User: The target is a lipoyl-binding domain-containing protein from Actinomycetota, and the binder is an antibody Fv.
Target sequence: MAIDITVPDISGEPAEVYLSEWLVGVGDEVAEGASIAVIEADKAQVEIITPSAGRVVTLHAQPDDQIRVGQVIAVLESP
Starting binder, heavy (H:) and light (L:) chains, each numbered sequentially: VH: EVQLVESGGGLVQPGGSLRLSCAASGFTIRSYWIHWVRQAPGKGLEWVASINPGNGRTSYADSVKGRFTISADTSKNTAYLQMNSLRAEDTAVYYCARDLVNRGPRIRYRAFEYWGQGTLVTVSS VL: DIQMTQSPSSLSASVGDRVTITCRASQSINDNLAWYQQKPGSAPSLLIYSADTLHSGVPSRFSGSRSGTDFTLTISSLQPEDFATYYCQQTTISRPITFGQGTKVEIK

Predicted complex (target, then binder):
């Protein structure tokens, strides 16, 4: 079962969002709530956390890419 | 209910070693950063070290690099701070703390939402 | 590393007073700033994060603001339980965590 990881809405306002860093790689096992990426927006630099446990299958962005709220940036496979 | 409980403080000689524990309940430490912050008597707060038990990432303040090691045992839901080559200036109350998490958008801030009550380390000859 | 400079180091105030505490970052940190309250013998507690967002359960008399690298914590009407020491912290994830030196708010 695939789990899409999307860019969250940090402030409720339109903003430029950038991927700063991946904290995980393809093939990594992660627990629910694990940090997978650092993102940067005008309001804050924050970590995106997973909704569930899984294994990282795909990463769809590179560090420094501009990304958008709601964009799928990673896919996990559920255990 | 989220709780953090520090233990392992005490009196130690300069050059000695001590291991602190941060036992967590009400959440799984694998899913959060755990931080150590210290406060010398009558002084301000100083960050010491952080660990993400989920991926093993660590970071350290320059003042403790090479002397302190942060670690975690997720099966015991406990983080540890191994302190070696202790100095008088390491005397402080040591707190452990957990990041703020907004569960709606599933984001984590580097602000510290929960703190333990601290454990006193005294380094004295 | 980013230095956080608080002012004043201490102040005396009466119940009902408006109190302001400032914190300056040595370089830009956007809104990556938190405020904590610490009472004697207790751990710090979080008041504000992201410069101006009130943490859950914190009374609305507390507020935060930013102008460039200057950050302000305001208590609009000081209450007896607000006599404490206050710390700012820069919360940038990619940098070492640093705190201001603290501001002690004392009863006049």
């Amino acid at each position: 079962m695939a789990i899409d990881i999307t860019v969250p809405d940090i402030s409720g306002e339109p903003a430029e969002v950038y991927l700063s860093e991946w904290l995980v790689g393809v093939g990594d096992e992660v627990a629910e709530g694990a940090s997978i990426a650092v993102i940067e927006a005008d309001k804050a630099q924050v970590e995106i956390i997973t909704p569930s446990a899984g294994r990282v299958v795909t990463l769809h962005a590179q560090p420094d890419d501009q990304i958008r709220v709601g964009q799928v940036i990673a896919v996990l496979e559920s255990p | 209910e989220v709780q953090l409980v520090e233990s392992g403080g005490g009196l130690v000689q300069p050059g000695g070693s001590l291991r602190l524990s941060c036992a967590a309940s009400g959440f799984t430490i694998r899913s959060y950063w755990i931080h150590w912050v210290r406060q010398a008597p009558g002084k301000g707060l100083e960050w010491v070290a952080s660990i993400n038990p989920g991926n093993g990432r660590t970071s350290y303040a320059d003042s403790v690099k090479g002397r302190f090691t942060i670690s975690a045992d997720t099966s015991k839901n406990t983080a540890y701070l191994q302190m070696n080559s202790l100095r008088a200036e390491d005397t402080a109350v040591y707190y452990c703390a957990r990041d703020l998490v907004n569960r709606g958008p599933r984001i984590r801030y580097r602000a510290f939402e929960y703190w333990g009550q601290g454990t006193l380390v005294t380094v004295s000859s | 590393d980013i230095q956080m400079t608080q002012s004043p180091s201490s102040l005396s105030a009466s119940v009902g007073d408006r109190v302001t505490i400032t914190c300056r970052a040595s370089q830009s940190i956007n809104d990556n700033l938190a405020w904590y309250q610490q009472k004697p013998g207790s751990a710090p507690s979080l008041l504000i994060y992201s410069a101006d967002t009130l943490h859950s359960g914190v009374p609305s008399r507390f507020s935060g603001s930013r102008s460039g690298t200057d950050f302000t914590l305001t208590i609009s009407s000081l209450q007896p339980e607000d006599f404490a020491t206050y710390y700012c912290q820069q919360t940038t994830i990619s940098r070492p965590i640093t705190f201001g030196q603290g501001t002690k708010v004392e009863i006049k």
Nothing here is measured in a lab: the structures are predicted, and each effect is called from a structure prediction model's score for the interface. Each step changes the working design, meaning the best one so far. The first mutation is L:Asp31Arg, in CDR-L1. What does it do?

Reply: Predicted binding is weaker, so the working design stays as it is. L:Asp31 lies against the target's Lys43 and forms a salt bridge with it. The model doesn't place the new arginine with confidence, so its own contacts can't be read. The likely problem is charge: a negative side chain beside a lysine gives way to a positive one.

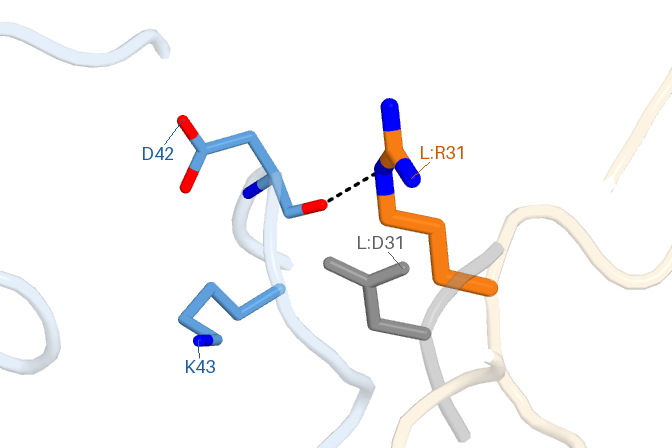
L:Asp31Arg beside target residues Asp42 and Lys43, with the old side chain in gray, the new one in orange and the target in blue. The close-ups each come from a single predicted structure, whose polar contacts are dashed; the text counts only contacts that most of the models share.

User: Next is H:Ser31Arg, in CDR-H1. How does that fare?

Reply: It is strongly disfavored by the calculation, and H:Ser31 stays. The serine is small, and its side chain hydrogen-bonds to the backbone of the target's Glu32. The arginine has no reliable position in the model. One might hope for attraction between arginine and Glu32, but none can be seen; perhaps the much larger side chain is hard to fit where a serine sat.

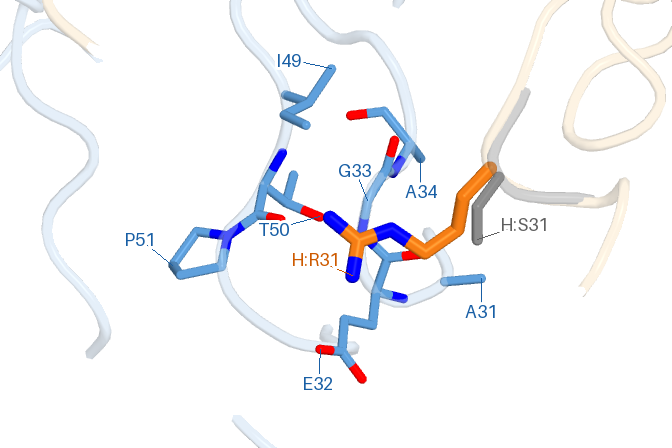
H:Ser31Arg laid onto the earlier design's pose, near target residues Ala31, Glu32 and Gly33.

User: What about H:Tyr109Val, in CDR-H3?

Reply: This one is predicted to strengthen binding, and H:Val109 joins the working design. The tyrosine rests on the target's Val46, whereas the valine makes only light contact with Val46 and Gln45. Elsewhere, L:Asp31 gains a backbone-to-backbone hydrogen bond with Lys43, while contacts from H:Arg30, H:Ser31 and L:Ser50 drop out. That tally doesn't explain the gain. A compact, greasy side chain may simply suit Val46 better than a large one with a polar hydroxyl.

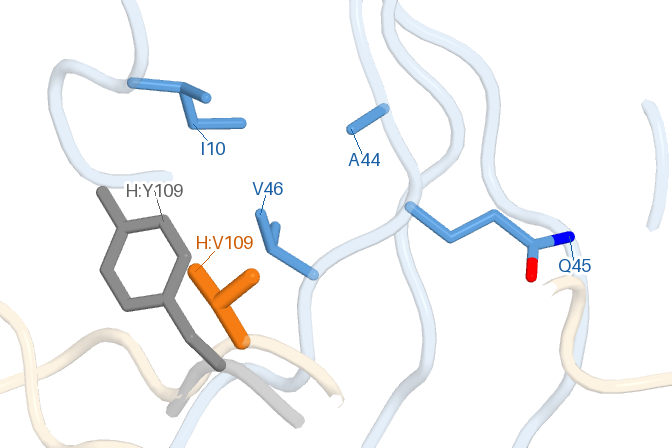
H:Tyr109Val near target residues Ile10, Gln45 and Val46.

User: With valine at H:109, the next mutation is L:Ile93Phe, in CDR-L3. Does it help or hurt?

Reply: The modelled interaction gets weaker, and L:Ile93 is kept. The isoleucine packs against the target's Val38 and Gln45, and its backbone hydrogen-bonds to Gln45. Phenylalanine is also greasy, but larger and aromatic, and here the model can't settle where it goes. The contacts therefore leave the loss unexplained.

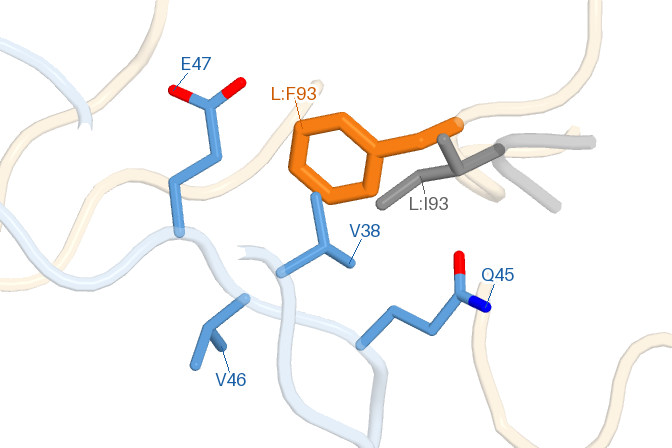
L:Ile93Phe near target residues Val38, Gln45, Val46 and Glu47.

User: Now two mutations together: H:Arg106Leu/L:Thr92Asp, in CDR-H3 and CDR-L3. What is the result?

Reply: The pair is favored by the calculation, and both mutations are carried forward. The side chain of H:Arg106 hydrogen-bonds to the target's backbone at Thr6 and Ile49 and lies on Pro8 and Pro51. Leucine gives up those side-chain hydrogen bonds but keeps the backbone pairing with Ile49 and packs on Ile49 and Pro51. At L:92, threonine and aspartate alike only graze Gln45. A greasy leucine plausibly suits Ile49 and Pro51, but no step tests either mutation alone, so the credit can't be divided.

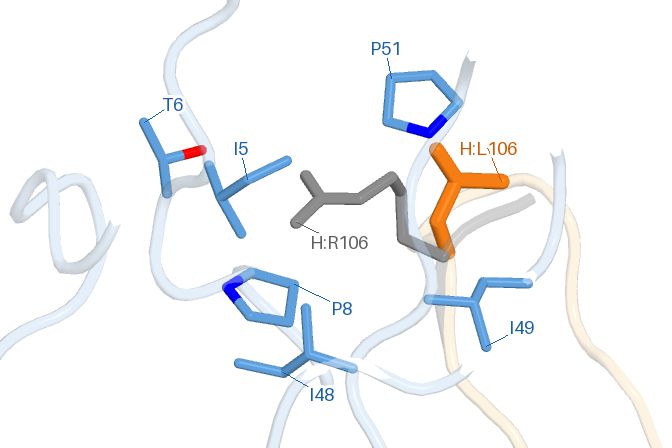
H:Arg106Leu near target residues Thr6, Pro8, Ile49 and Pro51.

User: The next pair is H:Arg108Lys/L:Ser94Ile, again in CDR-H3 and CDR-L3. How does it do?

Reply: Predicted binding is much weaker, and neither mutation is kept. H:Arg108 is richly connected: its side chain hydrogen-bonds to Ser35 and to the backbone of Gly33, forms a salt bridge with Glu47 and packs on Glu47 and Ile49, while its backbone pairs with that of Glu47. L:Ser94 just brushes Gln45. Neither replacement is placed confidently. Lysine keeps the positive charge, but may not reproduce arginine's whole set of contacts. The two effects remain entangled.

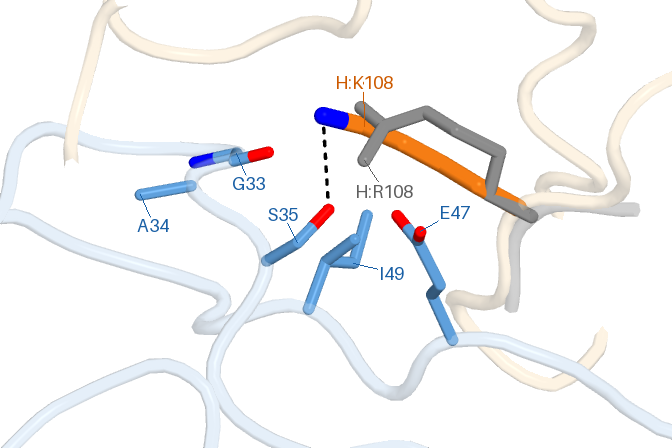
H:Arg108Lys near target residues Gly33, Ser35, Glu47 and Ile49.

User: What happens with H:Leu106Phe/H:Ile107Phe, two neighbors in CDR-H3?

Reply: Together they are predicted to be harmful, so leucine and isoleucine remain. Phe106 still packs on the target's Ile49 and Pro51 but loses the backbone pairing with Ile49. Phe107 touches the same residues as isoleucine did: Pro8, Ile10 and Val46. H:Arg103 even gains a salt bridge with Glu32, which doesn't make up the difference. The larger rings may push the loop away from its backbone pairing, though the step can't say which ring matters.

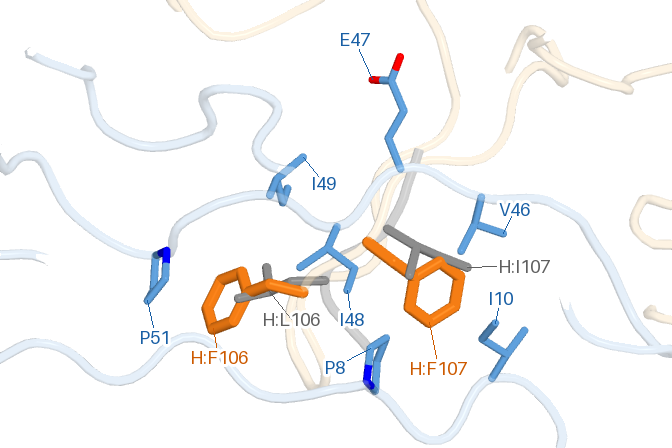
H:Leu106Phe/H:Ile107Phe near target residues Pro8, Ile10, Val46, Ile49 and Pro51.

User: Back to H:109, with H:Val109Glu. What is the effect?

Reply: It is predicted to weaken binding severely, and valine stays. H:Val109 packs on the target's Val46; glutamate has no lasting contact with the target. Light-chain contacts go too: L:Asn30 with Lys43, L:Asn32 with Gln45 and L:Ile93 with Val38. The natural reading is that a negative charge is a poor match for greasy Val46.

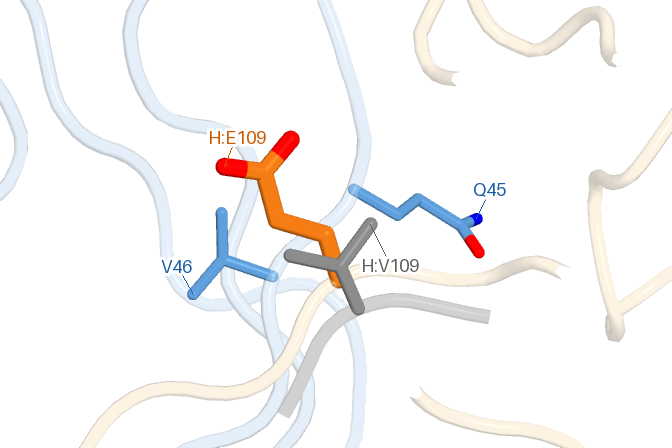
H:Val109Glu near target residues Gln45 and Val46.

User: And H:Pro105Leu, earlier in the same loop?

Reply: The modelled interaction gets much stronger, and H:Leu105 enters the working design. Its contacts would not have suggested this. Proline packs on the target's Pro8 and Ile10, while leucine meets Pro8, Asp9 and Ile10 only lightly, and H:Trp33 loses a hydrogen bond to Glu47. Leucine is at least a greasy side chain in a partly greasy neighborhood, but the size of the gain goes unexplained.

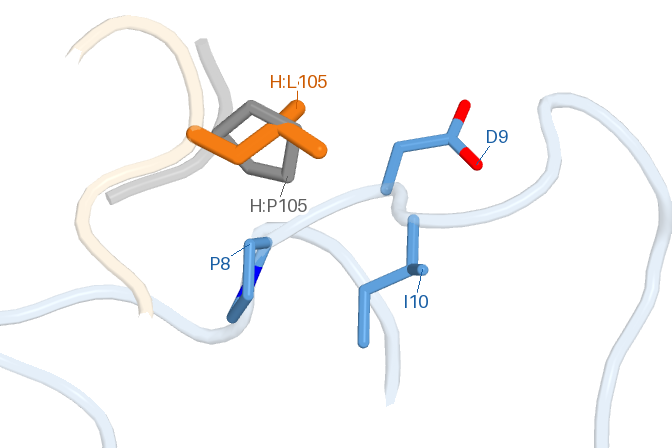
H:Pro105Leu near target residues Pro8, Asp9 and Ile10.

User: The next step returns to L:93 and adds a CDR-L1 mutation: L:Asn30Asp/L:Ile93Phe. What now?

Reply: Predicted binding is essentially unchanged, so the working design isn't replaced. L:Asn30 hydrogen-bonds to the target's Glu40 and packs on Lys43. Aspartate still packs on Lys43, but now sets a negative charge near that of Glu40. Phe93 is placed confidently this time: it keeps isoleucine's contacts with Val38, Gln45 and Glu47, including the backbone hydrogen bond to Gln45, and adds Val46. A gain and a loss may be canceling, but the pair can't show it.

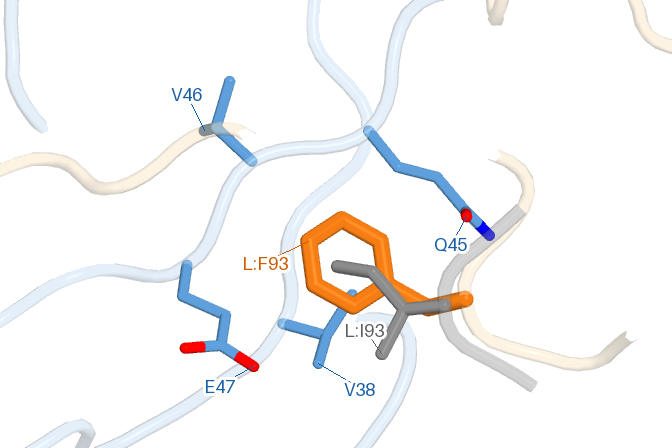
L:Ile93Phe, from the step that also carries L:Asn30Asp, near target residues Val38, Gln45, Val46 and Glu47.

User: Then H:Val101Pro/H:Arg108Pro, both in CDR-H3?

Reply: The calculation strongly disfavors this pair, and both original residues stay. H:Val101 has only a glancing contact with the target's Ile49, while H:Arg108 still holds its full network around Gly33, Ser35, Glu47 and Ile49. Neither proline gets a trustworthy position. An uncharged proline can't form arginine's salt bridge with Glu47, which probably contributes, but the share of each mutation is unknown.

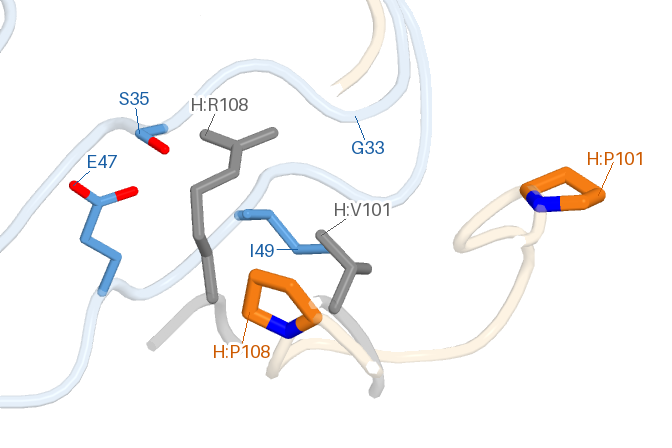
H:Val101Pro/H:Arg108Pro near target residues Gly33, Ser35, Glu47 and Ile49.

User: L:31 comes up again, with L:Asp31Tyr. What does tyrosine do there?

Reply: It is predicted to be harmful, and aspartate stays. Tyrosine keeps the backbone pairing with the target's Lys43 and packs on it, but loses Ala44. Other contacts are reshuffled: H:Trp33 regains its hydrogen bond to Glu47 and H:Arg57 a salt bridge with Glu21, while H:Val109 comes off Val46. As with arginine at this position, the negative charge next to Lys43 is gone, which may be the common cause.

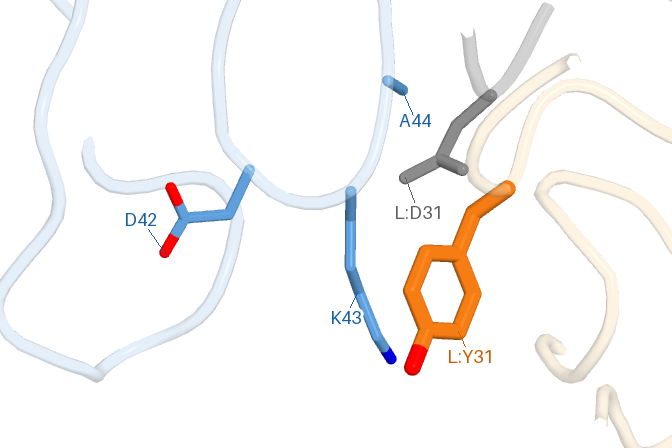
L:Asp31Tyr near target residues Asp42, Lys43 and Ala44.

User: What about H:Arg108His, on its own?

Reply: Predicted binding drops sharply, and arginine is retained. Histidine keeps the hydrogen bond to the target's Ser35, the backbone pairing with Glu47 and the packing on Ile49. It loses the salt bridge and packing with Glu47, and the hydrogen bond to Gly33's backbone. H:Trp33 gains a hydrogen bond to Glu47, without rescuing the design. Histidine is smaller and usually uncharged, so it is probably a weak partner for Glu47.

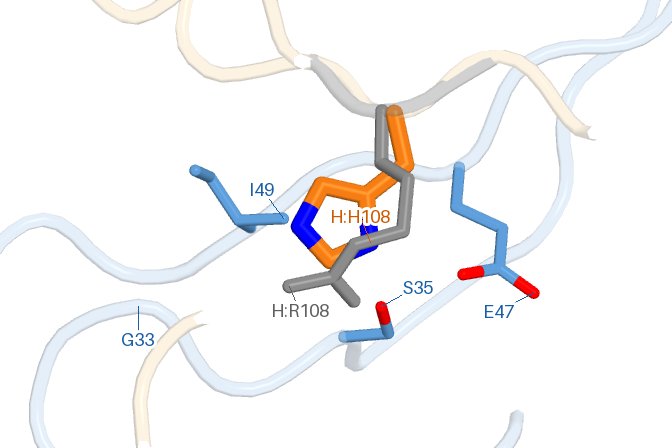
H:Arg108His near target residues Gly33, Ser35, Glu47 and Ile49.

User: Next, L:Ser50Gly, in CDR-L2. Is so small a change harmless?

Reply: No, it is predicted to weaken binding by a wide margin, and serine stays. The direct contacts don't account for it: L:Ser50 only skims the target's Ala44, and glycine has no steady contact. Farther away, H:Val109 loses Val46, L:Asn30 loses Lys43 and L:Asp31 loses Ala44, while H:Trp33 and H:Arg57 gain contacts. The whole pose seems to shift, for reasons the contacts don't reveal.

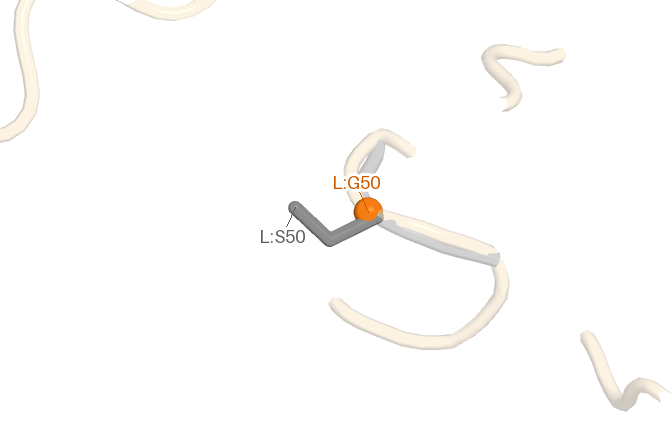
L:Ser50Gly, with the old binder laid onto the new pose and no target residue close enough to be drawn.

User: And L:Asn32Met/L:Thr91Pro, in CDR-L1 and CDR-L3?

Reply: This pair makes the modelled interaction far weaker, and neither mutation is adopted. The side chain of L:Asn32 hydrogen-bonds to the backbone of the target's Gln45 and packs on that residue; L:Thr91 touches Gln45 slightly. Methionine and proline both lack steady contact. Methionine's greasy side chain is a poor substitute for asparagine's hydrogen bonding, a likely part of the loss, though proline's part can't be separated.

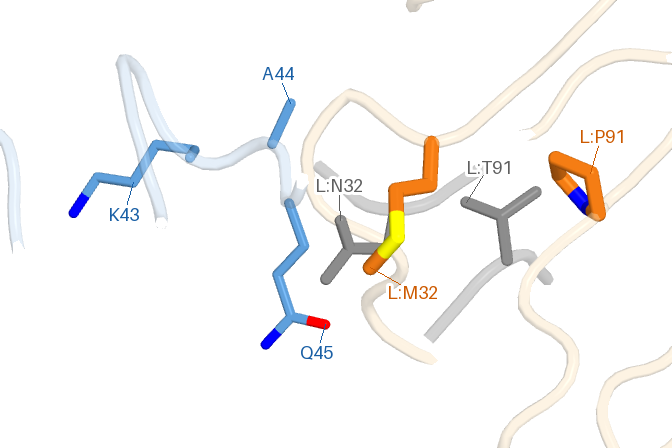
L:Asn32Met/L:Thr91Pro near target residues Lys43, Ala44 and Gln45.

User: Which design comes out best, and what is its sequence?

Reply: The best is the working design reached with H:Pro105Leu. It carries H:Tyr109Val, H:Arg106Leu, L:Thr92Asp and H:Pro105Leu, and its predicted binding is much stronger than the starting design's.
Best design: VH: EVQLVESGGGLVQPGGSLRLSCAASGFTIRSYWIHWVRQAPGKGLEWVASINPGNGRTSYADSVKGRFTISADTSKNTAYLQMNSLRAEDTAVYYCARDLVNRGLLIRVRAFEYWGQGTLVTVSS VL: DIQMTQSPSSLSASVGDRVTITCRASQSINDNLAWYQQKPGSAPSLLIYSADTLHSGVPSRFSGSRSGTDFTLTISSLQPEDFATYYCQQTDISRPITFGQGTKVEIK

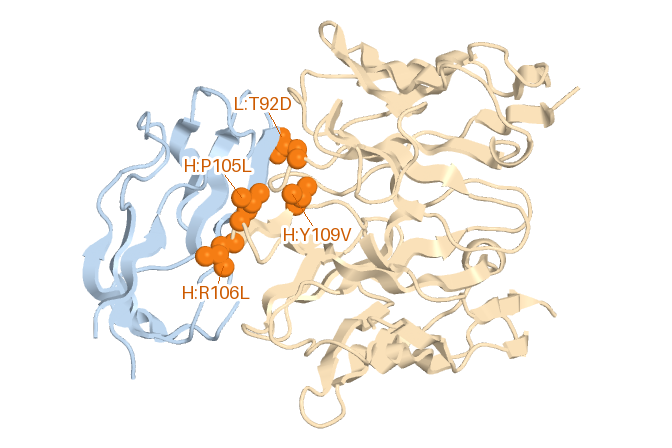
The whole final complex, with the target in pale blue, the binder in pale orange and the side chains that differ from the start as orange spheres.

User: So what does this target want from a binder?

Reply: The predictions favor a CDR-H3 that combines one well-connected arginine with compact greasy side chains. H:Arg108 answers Glu47, Gly33 and Ser35; histidine alone costs a great deal there, and lysine and proline fail in pairs. At H:109, facing Val46, valine is favored over tyrosine and far over glutamate. Leucine at H:106 and isoleucine at H:107 suit the greasy patch of Pro8, Val46, Ile49 and Pro51 better than two phenylalanines, and leucine beats proline at H:105, for reasons still unclear.

The light chain needs polar and charged groups around Lys43 and Gln45. Aspartate is favored at L:31, over both arginine and tyrosine. Asparagine at L:32 can hydrogen-bond to Gln45's backbone, though its replacement is tested only alongside another mutation. L:93 wants a greasy residue: isoleucine is the safer choice, since phenylalanine is worse alone and neutral in a later pair. Small serines are best left at H:31, where arginine is costly, and at L:50, where even glycine is.

What to avoid, then, is a negative charge against Val46, the loss of the negative charge beside Lys43, and any trade of H:Arg108 for the alternatives tried.